# Fitting a nanobody to a bacterial peptidylprolyl isomerase

A protein surface that mixes charged and hydrophobic side chains poses a chemical problem. Covering its nonpolar groups is favorable, but covering a charge strips away water, a cost that a new polar partner must repay. The largely helical site considered here, on a bacterial peptidylprolyl isomerase, sets aromatic rings among lysines, arginines and glutamates.

The target sequence is: MKKIIITCALVMFTFIAKAQENKFASKRVATAVQYISSNMDLSEANVEFLKETLYNKYVSNAKKIRGKDLSQDEKKQVYRTAFIETRKKLMTVFSKEQVGEITKLERESFKK

The starting nanobody is: EVQLVESGGGVVQPGGSLRLSCAASGFTFSSSFMYWYRQAAGIERELIASIDDDGDTNYVDSVKGRFTISRDNSENTMYLQMNSLRAEDTGLYYCAALFGRGGNIGYYWGQGTLVTVSS

In silico complex, binder last:
């Protein structure tokens, strides 16, 4: 009985934390993509691809950092890996020049 | 540099109250999601309350109705009002922040403030 109660509480805490990260990621994607779309000509299909790609980056980064005592260097490594992977995925649809512009605009949207 | 500094912990009798504060700097506080975690001896750190950038709150059942999370964006500070404290509430209380910076999502913790509930 004690073991079952502790296990249920732990699962509930994990679910709440993940739900809040997903909500934050969704709000950030909406802001970023709106800003990017206002500054680039993108098809509807390209907008949906961009939304999915950025969402997966943000959720993956949050998951890798959540609840860990990472050094600054370890956090930088998480972000660098995410940047490389995201750029590689964007390059399957966008030109090198477009990926550069997308990355610049994404960063600018975080200043709002 | 991101800083989260908790304060307001102490020793209190069962049934008592405490108000914790988390002073934040180094990021845009008003667009962040903020959290209180606690860690009792022998237990992993657990989320107990959250408040998003719109002020929407969530609580785990064990603190619902007793604890109130709030934020003051003009002071870059989050609070936890803790009422009807129980011995089970003893632990280190950490604030945490989730925010965007440079095209990424950052997740940061403070050092914690100790709350001891004992007779």

All structures here are predicted, and the changes in binding are a computational model's judgment of them, not measurements. Residues are numbered sequentially along each chain, not by an antibody convention.

The nanobody initially meets the target with its binding loops, CDR1, CDR2 and CDR3, and with part of its framework. Each trial modifies the parent sequence, meaning the best design so far, and is compared with it.

## Trial 1

Changing phenylalanine 33 to tyrosine and serine 50 to glycine is predicted to be very harmful. In the parent sequence, Phe33 of CDR1 rests against the target's Gln20, Lys23, Phe24 and Lys27, while Ser50 of CDR2 only grazes Gln20. The variant cannot be placed reliably on the target. The added hydroxyl may fit poorly, or glycine may loosen CDR2, but the effects cannot be separated.

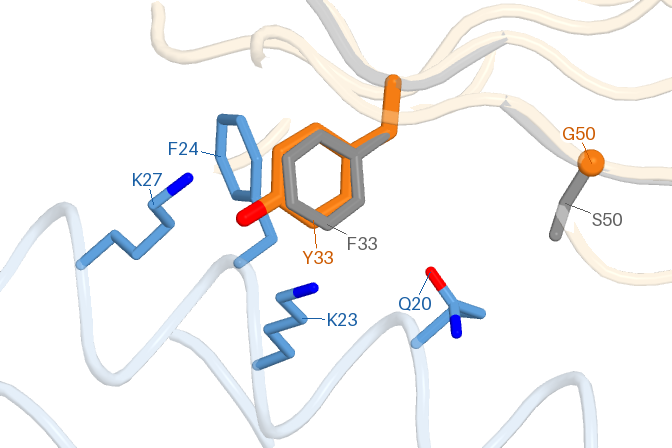
Phenylalanine 33 to tyrosine and serine 50 to glycine are overlaid on the earlier pose, with old side chains gray, new ones orange, and target Gln20, Lys23, Phe24 and Lys27 blue. Dashes in these pictures mark polar contacts in a single prediction; the text follows the consensus of the predictions, so the two can differ.

## Trial 2

The substitution of aspartate 52 to lysine is expected to reduce affinity greatly. Asp52 of CDR2 forms a salt bridge with target Lys23, and the variant has no dependable binding geometry. Reversing the charge probably turns an attraction into a repulsion.

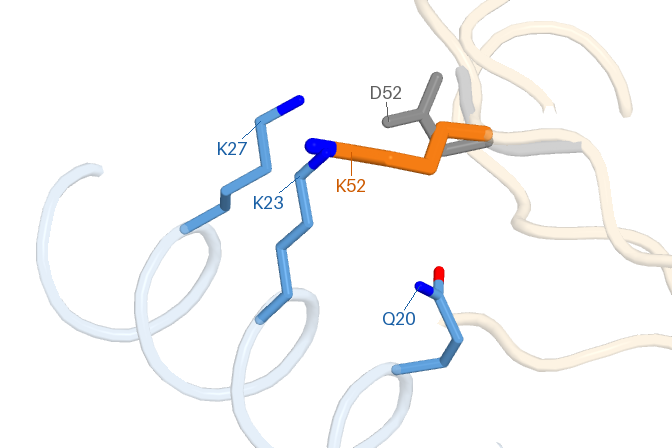
Aspartate 52 to lysine is superimposed on the earlier pose beside target Gln20, Lys23 and Lys27.

## Trial 3

In CDR3, tyrosine 107 to glutamine is predicted to be harmless, with no gain to carry forward. The tyrosine lies against target Glu21, Ile65 and Arg66, whereas glutamine hydrogen bonds to Glu21. Elsewhere, binder Ile105 gains contact with target Arg28, and binder Asp56 loses its salt bridge to target Lys23. These exchanges appear to balance.

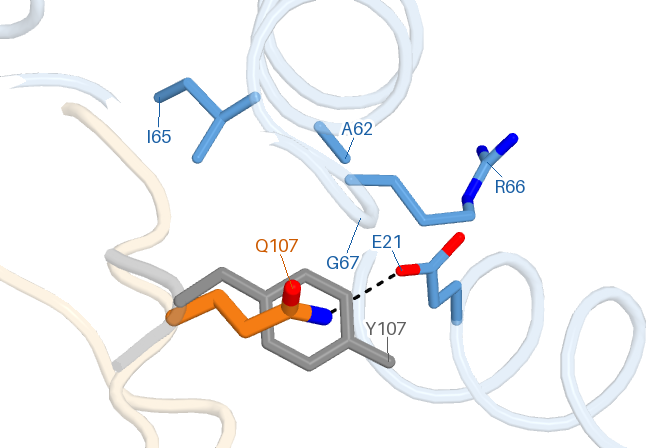
Tyrosine 107 to glutamine is shown with target Glu21, Ile65 and Arg66.

## Trial 4

Reduced affinity is expected from changing aspartate 52 to tyrosine. The carboxylate that pairs with target Lys23 is removed, and the model finds no convincing complex. A bulky neutral residue costs less than lysine does, which suggests that charge matters here. The parent sequence keeps Asp52.

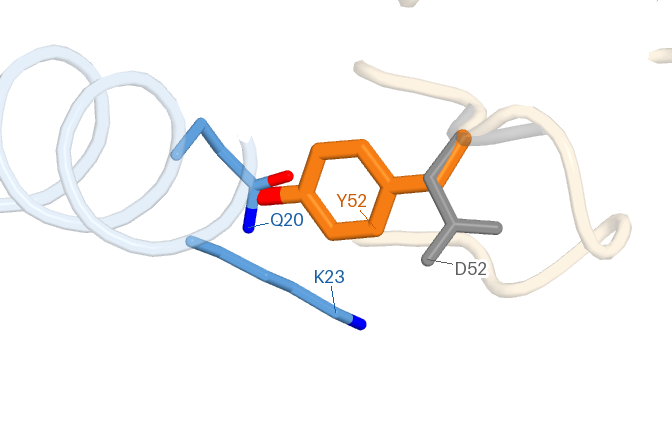
Aspartate 52 to tyrosine is laid over the earlier pose near target Gln20 and Lys23.

## Trial 5

Together, serine 31 to arginine and glycine 106 to aspartate are predicted to be helpful. Ser31 of CDR1 only brushes target Phe24, but arginine reaches the backbone of target Lys112 and hydrogen bonds to it. In CDR3, Gly106 scarcely meets target Tyr79, whereas aspartate lies against that residue, hydrogen bonds to it and forms a salt bridge with target Lys75. Framework Arg45 also gains a salt bridge to target Asp69.

Either substitution could account for the gain, since each supplies a new polar partner. Both enter the parent sequence.

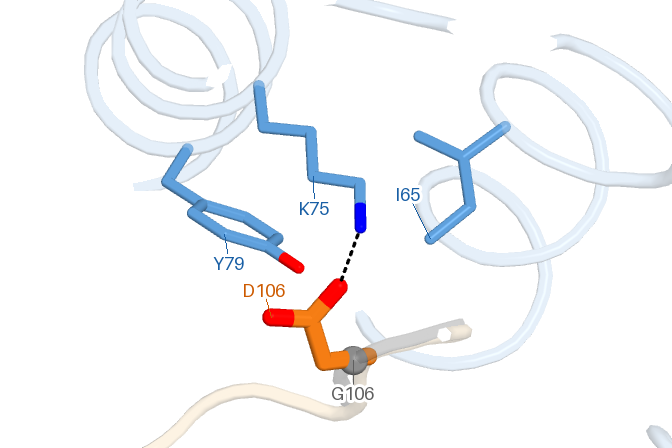
Glycine 106 to aspartate appears with target Ile65, Lys75 and Tyr79.

## Trial 6

Changing aspartate 56 to glutamate and arginine 101 to leucine is expected to leave affinity about the same. The longer acid in CDR2 preserves the salt bridge to target Lys23. In CDR3, Arg101 only skims target Gln72 and Phe110, and leucine is similarly peripheral beside Phe110. Little changes at the interface, and neither substitution is kept.

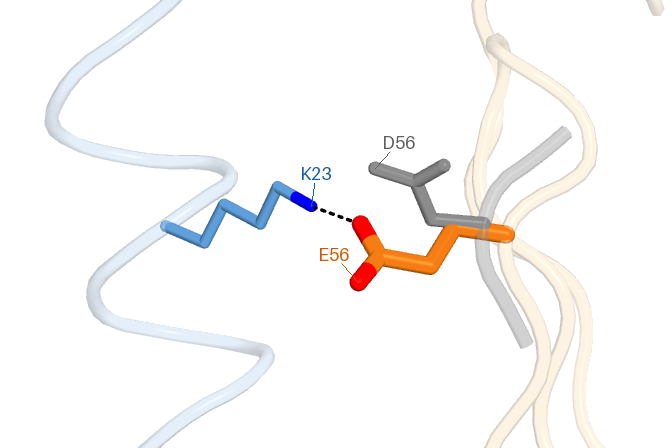
Aspartate 56 to glutamate is drawn beside target Lys23.

## Trial 7

The substitution of arginine 31 to glutamate is predicted to be harmless. The hydrogen bond to the target's Lys112 backbone disappears, leaving faint contact with Phe24 and Lys112, and binder Asp106 sits less closely against target Tyr79. Tolerance of a charge reversal suggests that Asp106 contributes more than Arg31 in trial 5, although Asp106 is not tested alone. Arg31 stays.

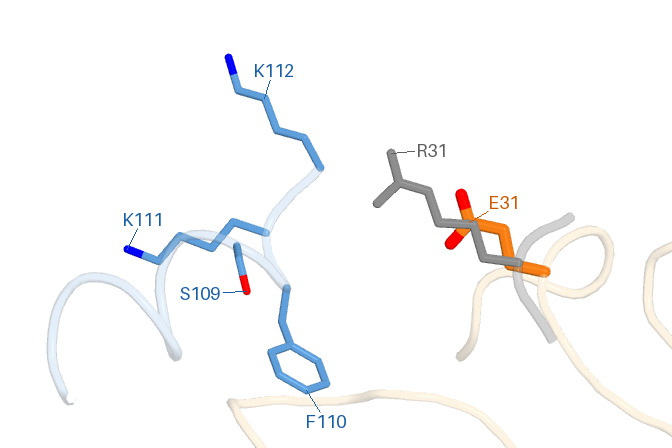
Arginine 31 to glutamate is shown near target Ser109, Phe110, Lys111 and Lys112.

## Trial 8

Combining serine 32 to arginine with aspartate 53 to glutamate is predicted to be harmful. Ser32 of CDR1 lightly touches target Phe24, while arginine finds no lasting partner. In CDR2, the salt bridge from position 53 to target Lys27 is lost.

The disturbance spreads: binder Phe33, Arg45 and Leu98 lose contact with target Gln20, Asp69 and Glu21, respectively. A new hydrogen bond from binder Ser50 to target Gln20, and contact between binder Val60 and target Ile16, apparently fail to compensate. The pair is discarded.

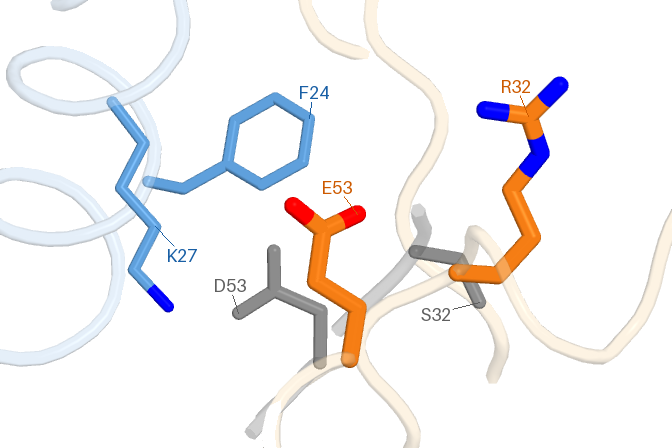
Serine 32 to arginine and aspartate 53 to glutamate appear with target Phe24 and Lys27.

## Trial 9

Changing asparagine 104 to proline is expected to reduce affinity. Both residues lie against target Tyr79, but the backbone of neighboring binder Gly103 switches its hydrogen bond from target Lys57 to Arg28. Proline restricts backbone rotation and may bend CDR3 into a less suitable shape.

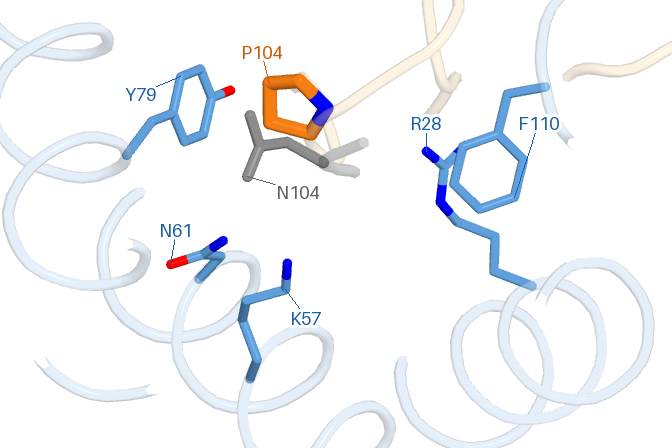
Asparagine 104 to proline is shown among target Arg28, Lys57, Asn61 and Tyr79.

## Trial 10

The pairing of leucine 98 to arginine with aspartate 106 to tryptophan is predicted to be severely harmful. Leu98 of CDR3 normally nestles against target Glu21 and Phe24, while binder Asp106 bonds to target Lys75 and Tyr79. No trustworthy complex emerges for the variant. Burying a charge beside Phe24, losing the Lys75 salt bridge and crowding by tryptophan are all plausible causes.

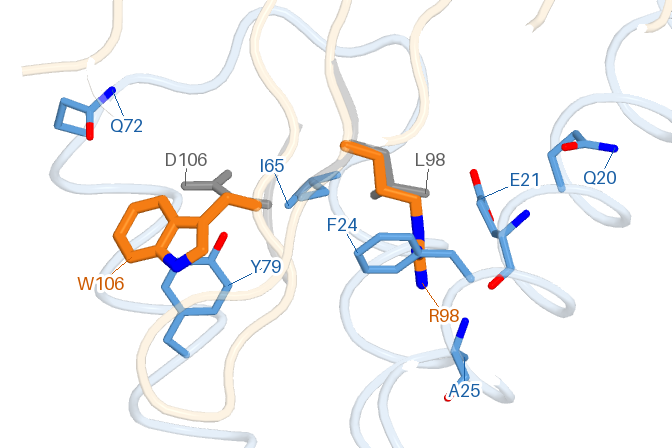
Leucine 98 to arginine and aspartate 106 to tryptophan are overlaid on the earlier pose near target Glu21, Phe24 and Tyr79.

## Trial 11

Changing asparagine 104 to tyrosine is expected to enhance affinity. Contact with target Tyr79 persists, now through an aromatic ring. The backbone of binder Ile105 gains a hydrogen bond to target Asn61, although binder Asp106 loses some close contact with Tyr79. A broad ring may complement the target's tyrosine better than a small amide does, without proline's backbone constraint. Tyr104 joins the parent sequence.

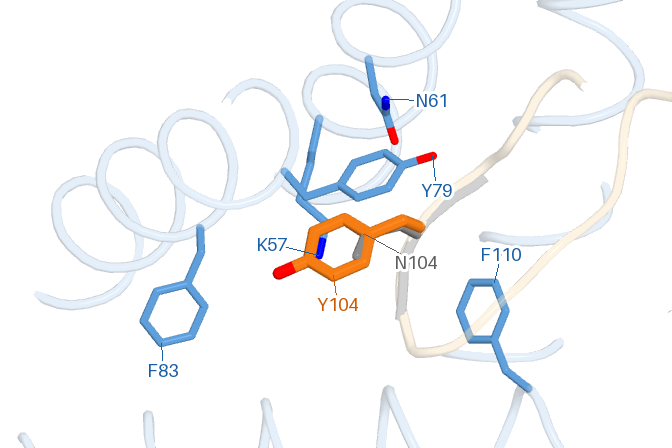
Asparagine 104 to tyrosine is drawn with target Lys57, Asn61, Tyr79 and Phe83.

## Trial 12

In CDR3, glycine 100 to arginine is expected to reduce affinity sharply. The glycine makes only glancing contact with target Phe24 and Phe110, and the variant's placement is uncertain. Sparse contact need not mean spare room, and a long, charged side chain may simply not fit here.

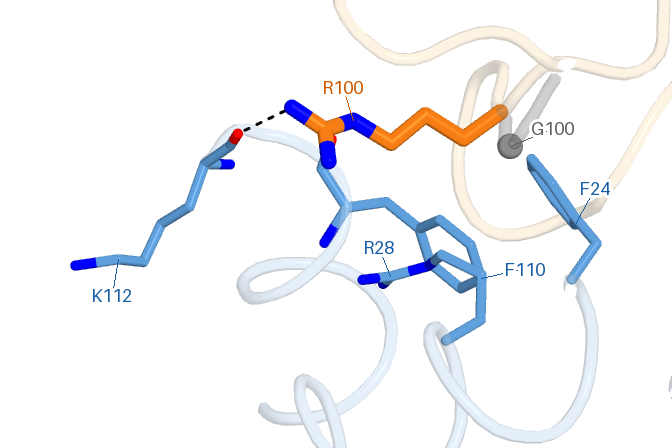
Glycine 100 to arginine appears among target Phe24, Arg28, Phe110 and Lys112.

## Trial 13

On its own, aspartate 53 to glutamate is predicted to be harmless. Glutamate rests against target Lys27 without the former salt bridge, and binder Arg31 comes close to the similarly charged target Arg28. This bridge therefore seems dispensable. The result points to Arg32, or the combination, as the difficulty in trial 8, though the parent sequence has since changed. Asp53 is retained.

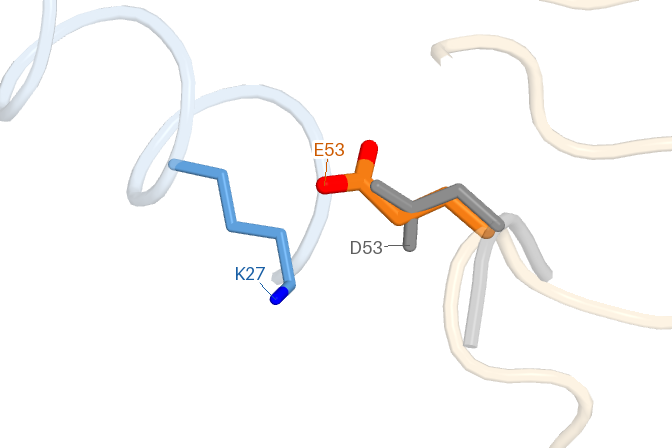
Aspartate 53 to glutamate is shown beside target Lys27.

## Trial 14

The substitution of glycine 100 to alanine is predicted to be harmful. Alanine makes fuller contact with target Phe24, Arg28 and Phe110, yet binder Ile105 loses its backbone hydrogen bond to target Asn61. Since both a methyl group and an arginine side chain are unfavorable, the loop may depend on glycine's small size or backbone freedom.

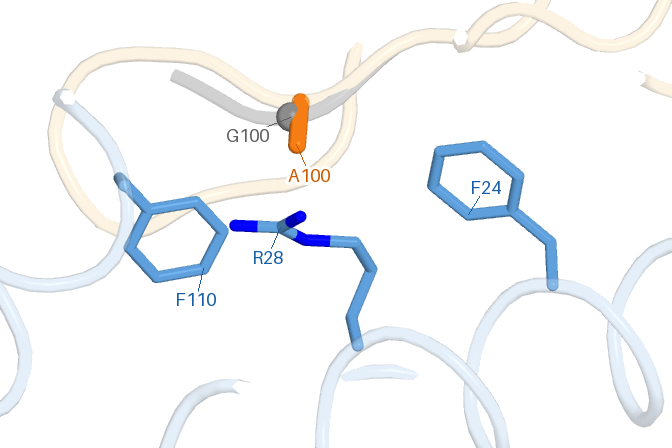
Glycine 100 to alanine is drawn with target Phe24, Arg28 and Phe110.

## Trial 15

Changing glycine 103 to aspartate is expected to reduce affinity. This CDR3 position keeps its backbone hydrogen bond to target Lys57 and adds salt bridges to Lys57 and Arg107. However, it also presses against the negatively charged target Glu106. Nearby, the backbone of binder Gly102 gains a hydrogen bond to target Arg28, while binder Ile105 loses contact with target Ala25. Repulsion, loss of water and loop rearrangement may outweigh the new bridges, and Gly103 stays.

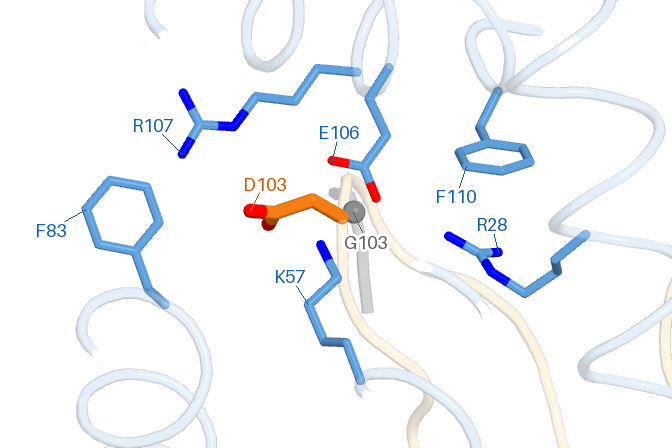
Glycine 103 to aspartate appears among target Arg28, Lys57, Glu106 and Arg107.

## Trial 16

In CDR3, isoleucine 105 to leucine is predicted to be helpful. Isoleucine sits against target Phe24, Ala25 and Tyr58. Leucine keeps these neighbors and also reaches target Arg28 and Ala62, although the backbone hydrogen bond to target Asn61 is lost. The side chains are isomers, so the gain probably reflects shape, with a branch farther from the backbone filling the space better. Leu105 is carried forward.

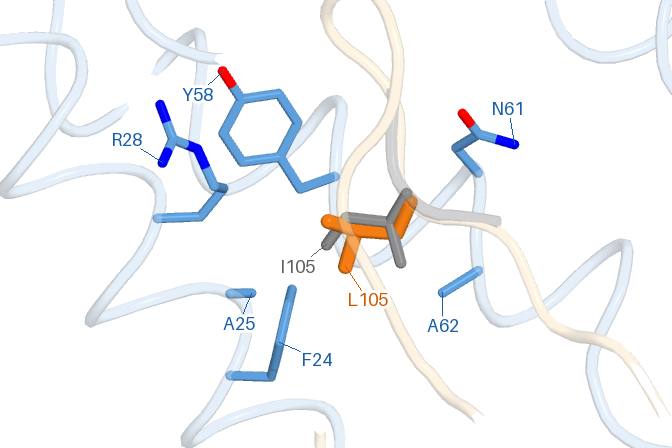
Isoleucine 105 to leucine is shown with target Phe24, Ala25, Arg28, Tyr58 and Ala62.

## Trial 17

The substitution of phenylalanine 99 to isoleucine is expected to enhance affinity. Either side chain at this CDR3 position only grazes target Phe24, so direct contacts do not explain the result. Elsewhere, binder Leu105 gains a backbone hydrogen bond to target Tyr79, and framework Arg45 loses its salt bridge to target Asp69. An indirect effect on loop shape is possible. Ile99 is kept.

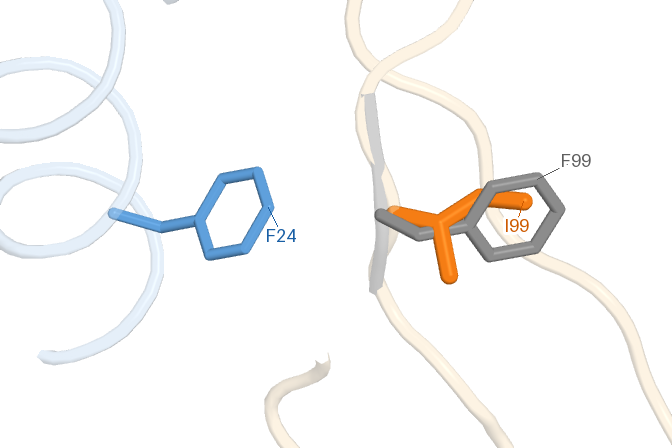
Phenylalanine 99 to isoleucine is drawn beside target Phe24.

## The resulting design

The best design overall is: EVQLVESGGGVVQPGGSLRLSCAASGFTFSRSFMYWYRQAAGIERELIASIDDDGDTNYVDSVKGRFTISRDNSENTMYLQMNSLRAEDTGLYYCAALIGRGGYLDYYWGQGTLVTVSS

It carries serine 31 to arginine, phenylalanine 99 to isoleucine, asparagine 104 to tyrosine, isoleucine 105 to leucine and glycine 106 to aspartate. Its interface is modelled with confidence, and its affinity is predicted to be greatly enhanced over that of the starting nanobody.

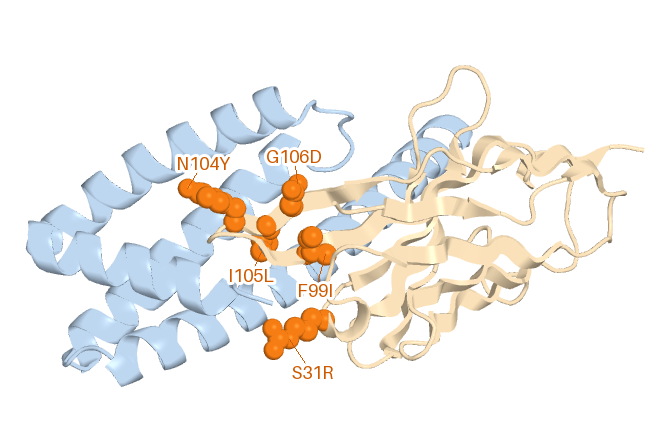
The whole final complex shows the target in pale blue and the binder in pale orange, with side chains that differ from the start as orange spheres.

## What this target wants from a binder

The predictions favor a closely fitted CDR3. Binder Leu105 fills the space around target Phe24, Ala25 and Tyr58, an aromatic ring at binder position 104 lies against target Tyr79, and an acid at 106 pairs with target Lys75. Isoleucine is preferred to phenylalanine at 99, for unclear reasons. Binder Phe33 and Leu98 also cover target Phe24, and framework Leu47 and Val60 meet target Phe13, though none of these is tested alone.

In CDR2, the predictions favor negative charge facing target Lys23, particularly at position 52. Binder positions 31, 53, 56, 101 and 107 tolerate the alternatives tried.

The changes to avoid, according to the model, are lysine or tyrosine at 52, proline at 104, and the tested replacements of Gly100 and Gly103. At those glycines, even a side chain that adds contacts can reduce predicted affinity, probably because it disturbs the fit of the surrounding loop.